# Reading an antibody interface with SepF

The starting design is an antibody Fv that sits on a mostly helical surface of the cell division protein SepF from Marinitenerispora sediminis. Every structure and outcome here comes from computation, not from an assay.

Target sequence: MSITDAESLNSYHTLSQGDPAIRLTKALRYSPHDYQSAVSEISIRYREGRVISIDLSKMNPHQASRLVDFCSGMAAGSHGWIYRITDHAIIITPQG

Starting design: VH: EVQLQQSGAELVKPGASVKLSCKASGYTFNIQYIYWVKQRPGQGPEWIGEILAIYGVTKFNEKFKSKATLTVDKSSSTAYIQLSSLTSEDSAVYYCSSDVPISNGNFVAAYWGQGTTLTVSS VL: DVVMTQTPKFLLVSAGDRVTITCKASQSVGNYIAWYQQKPGQSPKLLIYYASTRHTGVPDRFTGSGYGTDFTFTISAVQAEDLAVYFCQQHFNLPLTFGGGTKLEIK

The predicted pose of the binder on its target:
Amino acid sequence: MSITDAESLNSYHTLSQGDPAIRLTKALRYSPHDYQSAVSEISIRYREGRVISIDLSKMNPHQASRLVDFCSGMAAGSHGWIYRITDHAIIITPQG
Amino acid sequence: EVQLQQSGAELVKPGASVKLSCKASGYTFNIQYIYWVKQRPGQGPEWIGEILAIYGVTKFNEKFKSKATLTVDKSSSTAYIQLSSLTSEDSAVYYCSSDVPISNGNFVAAYWGQGTTLTVSS
Amino acid sequence: DVVMTQTPKFLLVSAGDRVTITCKASQSVGNYIAWYQQKPGQSPKLLIYYASTRHTGVPDRFTGSGYGTDFTFTISAVQAEDLAVYFCQQHFNLPLTFGGGTKLEIK
């Protein structure tokens, strides 16, 4: 076992244990253009346990608002978390 | 083919409440928004609010926030609007509508129900 | 709220005439404008979205243009079946808002 491998695994495990700032560095980045395809993609990745950073800037504001509402409902129903970073960005995290 | 079938005309007295229905078919109801529009004769339509079927999340035009309640019965693919404390100003045709993808994932209200006429008479 | 000011309110034209309807938004809505046709006793039908894109099945005599605050809807050669009220609608911000409508009649 190399020191690098042990430190990497331990660092990742430590970093992913409920610290939102550390999970953001591992987040899947996604920049949707439309509500329908975003719901499908986000649902799949969220159920896989992925933290997802969503850039809303390429959506019209109404569809972005609808996507935020969907993500909020999904997080609430699954005991996950949602964070609004800016007017154009949210992060969703599964339970943990 | 998407279809939105609305309940029949209503004649009600001032101060009462009424519940109007909108049954959807021909698309995946759970991930769609159903929204409601009020249209009085000689006036432009007014957007009342919308509901996301799967989670029941609602957004309202502030003008209607105390007047209207939106709900969904997912098992019957039916959306509802309840209008309370009715006055003659509530007499209108009420439409339900659904946005569906058109092309390149754009959402526009492409499907409208046939409308429900509400008459509030003293 | 974005106020949509639609003009004219009424048009009386002959078959074959060119019709132009305008909508002005009180603030920029980019190209997030839709146009609807509402025939007597019917619900609105979508004609144009994204300011200029025709919805599936809409005849090419119906066109739209504009960006930002000023939008134009045109019927290049009006037919008798085009008798209706026409509305613009912005779908940029909540609440969604509509123009007051243009009643088109054919003499």
């Amino acid at each position: 076992m190399s020191i690098t491998d042990a430190e990497s695994l331990n660092s990742y495990h430590t970093l992913s244990q409920g610290d939102p700032a550390i999970r953001l560095t591992k987040a899947l980045r996604y920049s949707p253009h439309d509500y329908q395809s975003a719901v499908s993609e986000i649902s799949i990745r969220y159920r896989e346990g992925r933290v997802i950073s969503i850039d809303l800037s390429k959506m019209n504001p109404h569809q972005a608002s609808r996507l935020v509402d969907f993500c909020s409902g999904m997080a609430a129903g699954s005991h996950g978390w949602i964070y609004r970073i800016t007017d154009h960005a949210i992060i969703i995290t599964p339970q943990g | 083919e998407v279809q939105l079938q609305q309940s029949g005309a209503e004649l009600v007295k001032p101060g009462a409440s009424v519940k109007l229905s909108c049954k959807a078919s021909g698309y995946t109801f759970n991930i769609q928004y159903i929204y409601w529009v009020k249209q009085r004769p000689g006036q432009g339509p007014e957007w009342i609010g919308e509901i996301l079927a799967i989670y029941g999340v609602t957004k309202f035009n502030e003008k209607f926030k105390s007047k209207a309640t939106l709900t969904v019965d997912k098992s019957s693919s039916t959306a509802y609007i309840q209008l309370s404390s009715l006055t003659s100003e509530d007499s209108a045709v009420y439409y339900c509508s659904s946005d569906v993808p058109i092309s390149n994932g754009n959402f526009v209200a492409a499907y409208w129900g046939q409308g429900t006429t509400l008459t509030v008479s003293s | 709220d974005v106020v949509m000011t639609q003009t004219p309110k009424f048009l009386l034209v002959s078959a074959g005439d060119r019709v132009t309807i305008t909508c002005k938004a009180s603030q920029s809505v980019g190209n997030y404008i839709a146009w609807y046709q509402q025939k007597p006793g019917q619900s609105p039908k979508l004609l144009i979205y994204y300011a200029s894109t025709r919805h599936t099945g809409v005849p090419d005599r119906f066109t739209g243009s504009g960006y930002g605050t000023d939008f134009t809807f045109t019927i290049s050669a009006v037919q008798a079946e085009d008798l209706a009220v026409y509305f613009c609608q912005q779908h940029f911000n909540l609440p969604l808002t509509f123009g007051g409508g243009t009643k088109l009649e054919i003499k």

Binder residues are labelled heavy or light and numbered sequentially along each chain, not by an antibody numbering scheme.

In CDR-H2, heavy L52, I54 and Y55 gather around target F70, while heavy K59 forms a salt bridge with target D69. Target R66 pairs with heavy E50 and D99 and lies against heavy Y33. CDR-H1 and CDR-H3 meet at target Y35, and the light chain covers target N60, P61 and H62. This design is our first baseline, and a variant replaces the baseline only when predicted to bind better.

## 1. Heavy P101F/light I33V

Our read on heavy P101F/light I33V is probably no real difference in predicted affinity. Heavy P101 rests against target Q36, while light I33 has no steady partner on the target. The variant cannot be placed reliably, so we cannot say whether phenylalanine takes over the proline's contact. Neither substitution is kept.

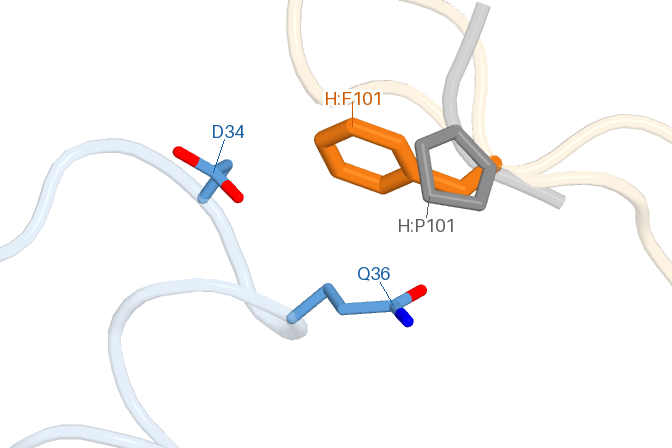
Heavy P101F beside target D34 and Q36, with the old side chain gray, the new one orange and target residues blue. Here and below, any dashes link polar atoms that lie close in one sampled model; only those that persist from model to model count as bonds in the text.

## 2. Heavy Y55F/D99G

Introduced into the binder, heavy Y55F/D99G lowers the predicted affinity. Heavy Y55 lies across target F70, G73 and M74, and heavy D99 pairs with target R66. Glycine cannot form that salt bridge, and phenylalanine lacks the tyrosine hydroxyl. Either loss could matter, but the new geometry is uncertain and this pair does not separate them.

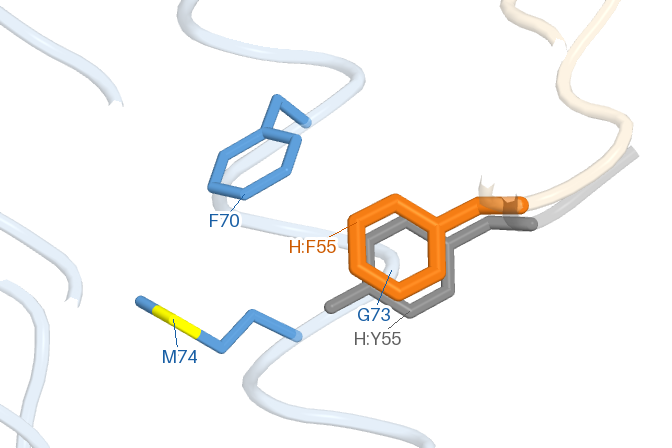
Heavy Y55F near target F70, G73 and M74, with the variant laid onto the baseline pose.

## 3. Heavy Y35W/Y55K

The heavy Y35W/Y55K variant is predicted to be a worse binder than the baseline. Heavy Y35, distinct from target Y35, only grazes target R66. Tryptophan adds bulk there, while lysine replaces an aromatic ring with a charged chain beside nonpolar target F70 and M74. Both are plausible costs, though no dependable structure confirms either.

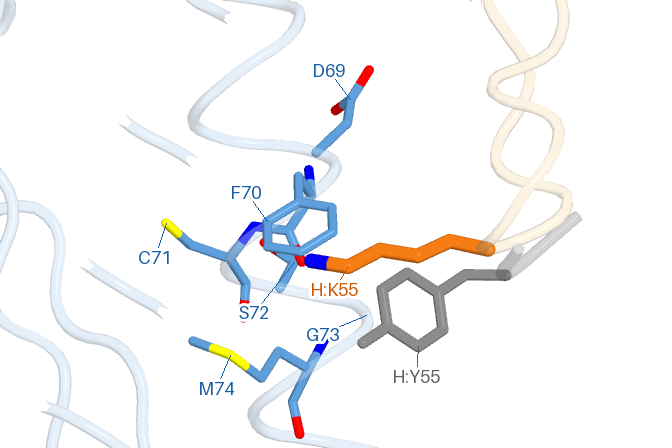
Heavy Y55K overlaid on the baseline pose, beside target D69 through M74.

## 4. Heavy Y35F/light F92L

Introduced into the baseline, heavy Y35F/light F92L produces no net change in modelled binding. Heavy F35 brushes target R66 as the tyrosine does. Light L92 keeps the contact with target P61 but loses the backbone hydrogen bond to target H62. That bond appears dispensable in this pairing, and the baseline stands.

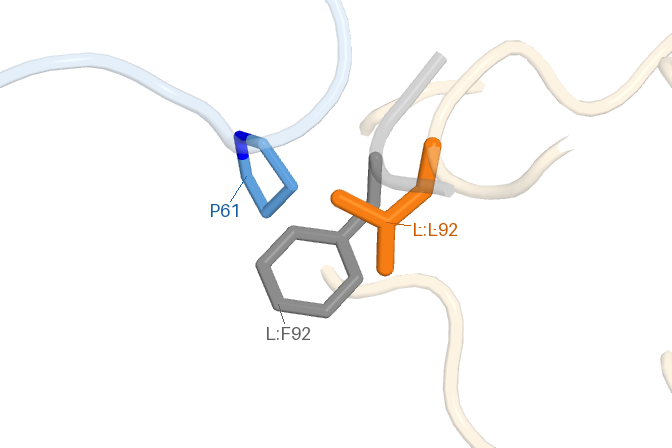
Light F92L next to target P61.

## 5. Heavy Y55F

When it comes to heavy Y55F alone, predicted binding gets worse. Only the hydroxyl is removed from the ring that covers target F70, G73 and M74, yet the complex has no trustworthy arrangement. The hydroxyl therefore seems to matter, although it shows no hydrogen bond to the target and the contacts do not explain its role.

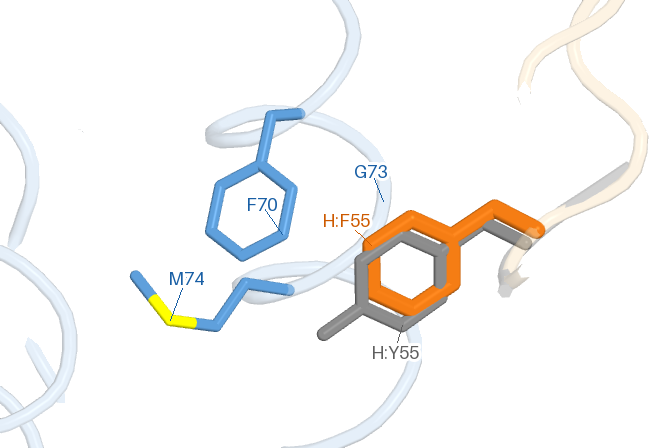
Heavy Y55F with target F70, G73 and M74.

## 6. Heavy F107L

Our read on heavy F107L is that computed affinity probably stays the same. The original ring leans on target Y35 and Q63. Leucine is also nonpolar and may be an adequate stand-in, but its placement is unresolved. The baseline retains phenylalanine.

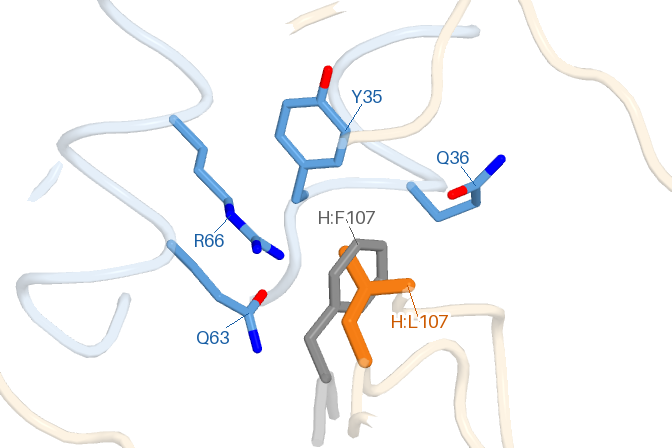
Heavy F107L among target Y35, Q36, Q63 and R66.

## 7. Light L96S

Introduced into the binder, light L96S conserves the predicted affinity. Leucine touches target H62, whereas the short, polar serine makes no lasting contact. We infer that this leucine contributes little: a visible contact need not be an important one. The substitution is not carried forward.

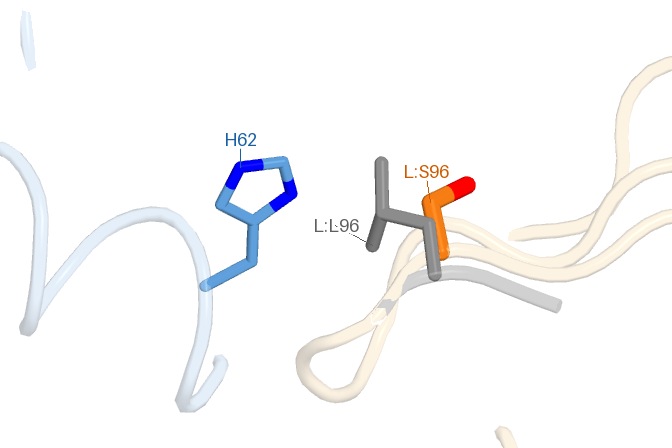
Light L96S near target H62.

## 8. Heavy G105N/light L96F

The heavy G105N/light L96F variant is expected to bind less well than the baseline. Heavy G105 skims target D34, Y35 and Q63, and light L96 meets target H62. Both substitutions add bulk, and replacing glycine also restricts the backbone. Crowding or loop strain is possible, but without a reliable structure or separate variants we cannot assign the loss.

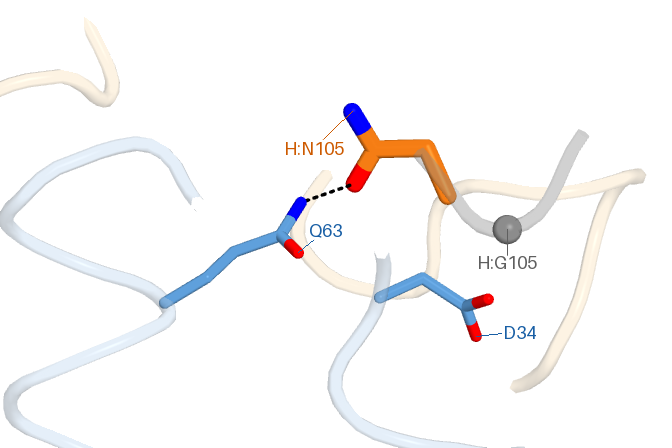
Heavy G105N beside target D34 and Q63.

## 9. Heavy L52I/G105S

Introduced into the baseline, heavy L52I/G105S produces a loss in predicted binding. Heavy L52 sits against target F70, and isoleucine moves the side-chain branch closer to the backbone. Serine adds a side chain where heavy G105 approaches the target. The new contacts are uncertain, and either change could be responsible.

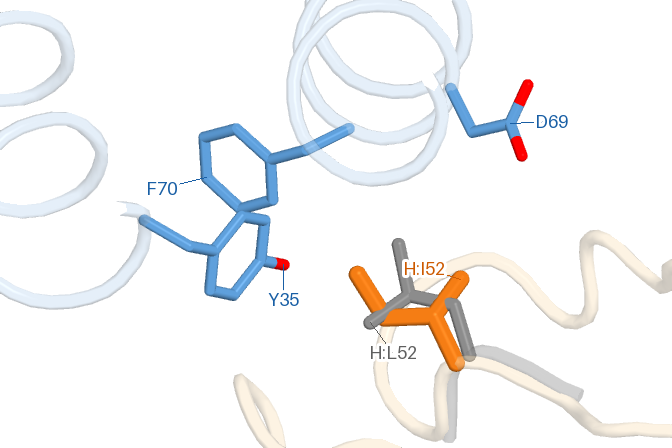
Heavy L52I with target Y35, D69 and F70.

## 10. Heavy Y55F/D99L

With heavy Y55F/D99L, modelled binding gets worse. Leucine cannot reproduce the aspartate's salt bridge to target R66, and the variant's position on the target is unclear. Because heavy Y55F is unfavorable by itself, neither this variant nor variant 2 establishes that heavy D99 is needed.

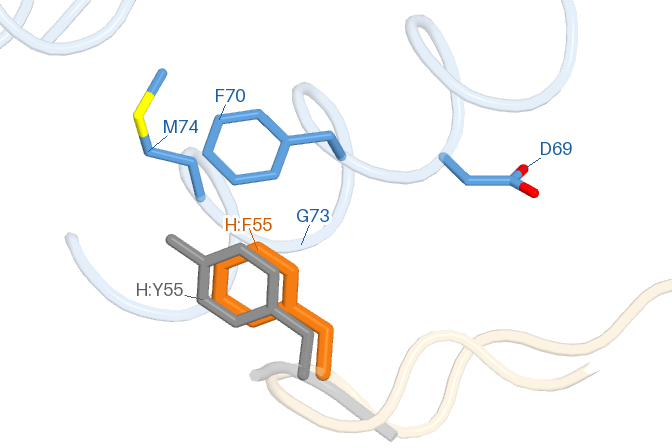
Heavy Y55F alongside target D69, F70, G73 and M74.

## 11. Heavy I31G

Our read on heavy I31G is a probable gain in predicted affinity. This position hydrogen-bonds to target Y35 through its backbone, so the bond survives removal of the side chain. Elsewhere, light F92 gains contact with target N60, and heavy E50 loses its hydrogen bond to target H62. Glycine may let CDR-H1 settle more comfortably. This variant becomes the baseline.

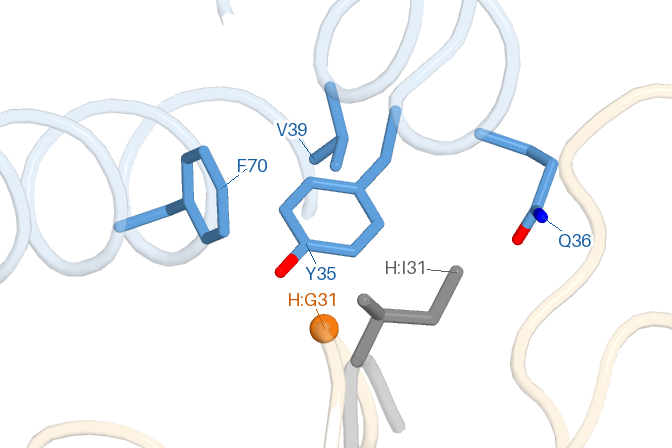
Heavy I31G near target Y35, Q36, V39 and F70.

## 12. Heavy E50D/V57T

Introduced into the binder, heavy E50D/V57T leaves computed affinity about the same. The shorter heavy D50 still pairs with target R66, and threonine, similar in shape to valine, still rests on target D69. Heavy D99 loses its salt bridge to target R66, which suggests some tolerance in how that charge is met. Neither substitution is kept.

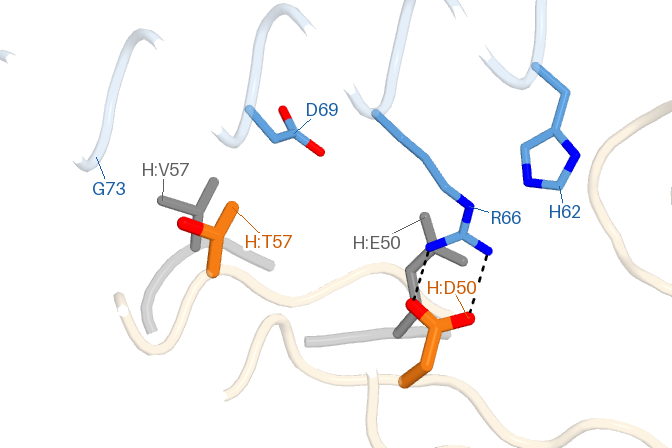
Heavy E50D/V57T with target H62, R66, D69 and G73.

## 13. Heavy K59S/light L94M

The heavy K59S/light L94M variant is predicted to be a far better binder than the baseline. Serine replaces lysine's salt bridge to target D69 with a hydrogen bond, and methionine keeps leucine's contact with target H62. Over in CDR-H1, heavy F29 now settles against target Y35, Q36 and V39.

A shift in seating that buries this ring could explain the gain, although we cannot credit either substitution alone. Both join heavy I31G in the baseline.

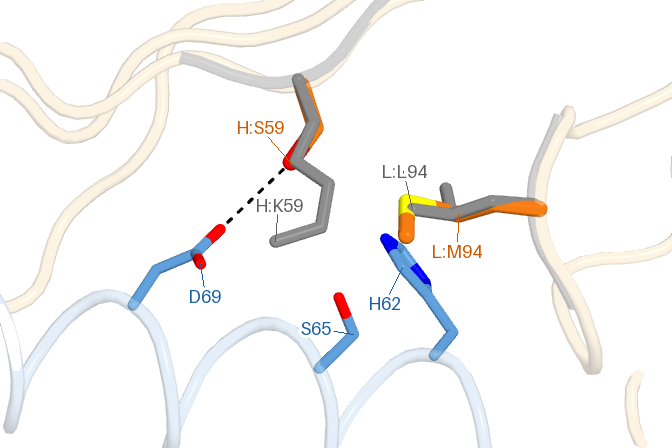
Heavy K59S/light L94M beside target H62, S65 and D69.

## 14. Heavy Y55F

Introduced into this baseline, heavy Y55F produces a large loss in predicted binding. Phenylalanine still covers target F70, G73 and M74, but heavy F29 comes away from target Y35, Q36 and V39. The hydroxyl may thus influence how the wider interface sits. Notice that inspecting only the substituted residue would miss this change.

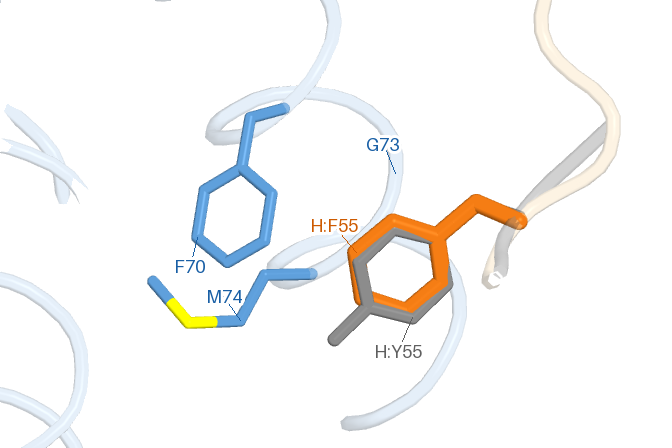
Heavy Y55F shown with target F70, G73 and M74.

## 15. Heavy L52I

When it comes to heavy L52I alone, computed binding gets much worse. Both isomers touch target F70, so the contacts do not account for the drop. Perhaps branching next to the backbone fits this site poorly. This result also warns us against blaming heavy G105S for variant 9.

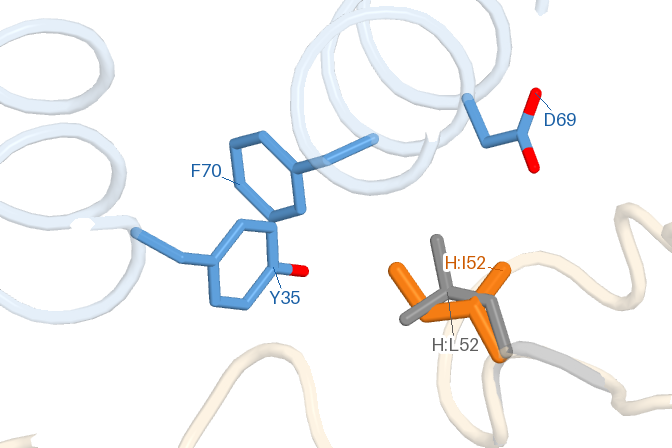
Heavy L52I beside target Y35, D69 and F70.

## 16. Heavy Y55N/F107Y

Our read on heavy Y55N/F107Y is probably a large loss in predicted affinity. Asparagine offers much less surface than tyrosine to target F70, G73 and M74, while heavy F107, which lies against target Y35, acquires a hydroxyl. The resulting arrangement is uncertain. Earlier variants cast suspicion on heavy Y55N, but its effect is not isolated.

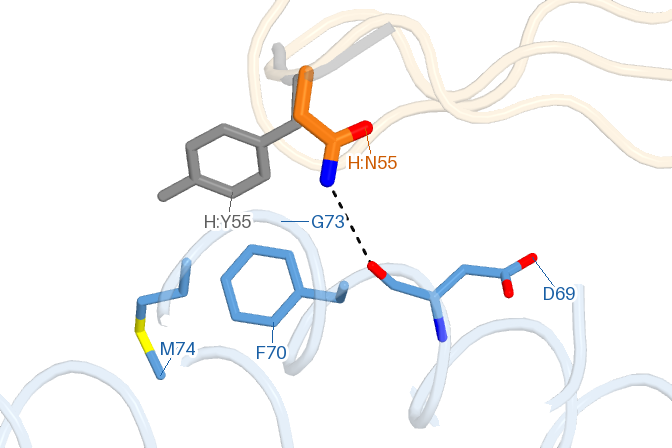
Heavy Y55N near target D69, F70, G73 and M74.

## 17. Heavy Y55K

Introduced alone, heavy Y55K severely compromises the predicted affinity. No dependable placement emerges, so we reason from the old contacts. Target G73, lacking a side chain, presumably leaves room for a flat ring beside target F70 and M74. A flexible, charged lysine seems a poor match for that surface.

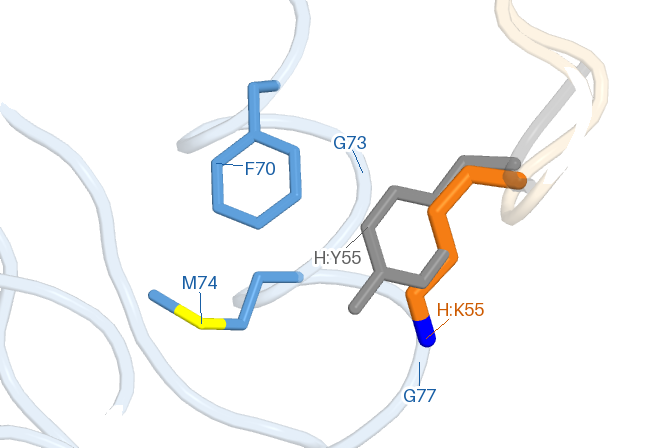
Heavy Y55K with target F70, G73, M74 and G77.

## 18. Heavy N30V/light Y32V

The heavy N30V/light Y32V variant is predicted to bind better than the baseline. Heavy N30 only grazes target F70, whereas valine sits against the ring. Meanwhile, light V32 retains just a trace of the tyrosine's contact with target N60. Added nonpolar contact is a plausible source of the gain, but the substitutions are not tested apart. Both are kept.

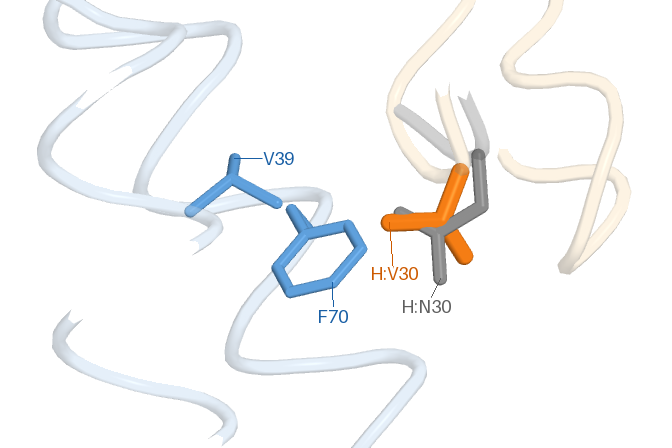
Heavy N30V beside target V39 and F70.

## The resulting design

The best design overall carries heavy N30V/I31G/K59S and light Y32V/L94M. It is predicted to bind far better than the starting design, and its interface is modelled with confidence.

Final design: VH: EVQLQQSGAELVKPGASVKLSCKASGYTFVGQYIYWVKQRPGQGPEWIGEILAIYGVTSFNEKFKSKATLTVDKSSSTAYIQLSSLTSEDSAVYYCSSDVPISNGNFVAAYWGQGTTLTVSS VL: DVVMTQTPKFLLVSAGDRVTITCKASQSVGNVIAWYQQKPGQSPKLLIYYASTRHTGVPDRFTGSGYGTDFTFTISAVQAEDLAVYFCQQHFNMPLTFGGGTKLEIK

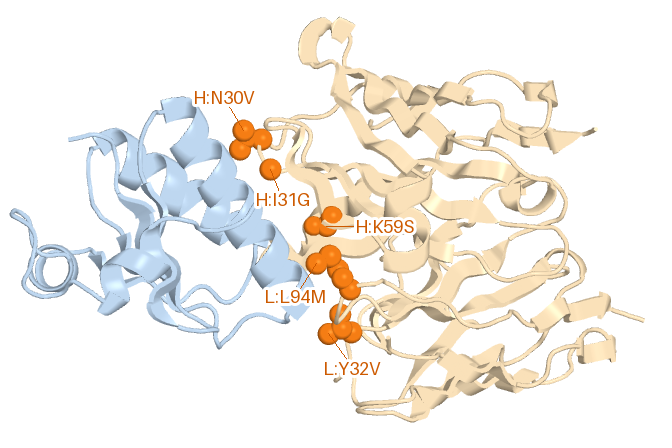
The whole final complex, with the target pale blue, the binder pale orange and side chains that differ from the start as orange spheres.

## What SepF wants from a binder

The predictions favor close, mostly nonpolar coverage of target F70, G73 and M74. The clearest preferences are tyrosine at heavy 55 and leucine at heavy 52, with heavy V30 and I54 completing the cluster around target F70. On the helix bearing target Y35, they favor glycine at heavy 31, bonding through its backbone, and a seating that brings the ring of heavy F29 against target Y35, Q36 and V39.

In the favored design, target R66 meets aromatic heavy Y33 and acidic heavy E50 and D99, though none is tested alone. Small, polar heavy S59 at target D69 is favored together with flexible, nonpolar light M94 at target H62. Heavy 101 and 107 and light 92 appear more forgiving, and light 96 tolerates serine.

The predictions argue against replacing heavy Y55, even with phenylalanine, and against isoleucine at heavy 52. More tentatively, they discourage replacing heavy G105 or D99, where the evidence comes only from paired substitutions. Around target F70, even a substitution that keeps the same local contacts can carry a large predicted cost.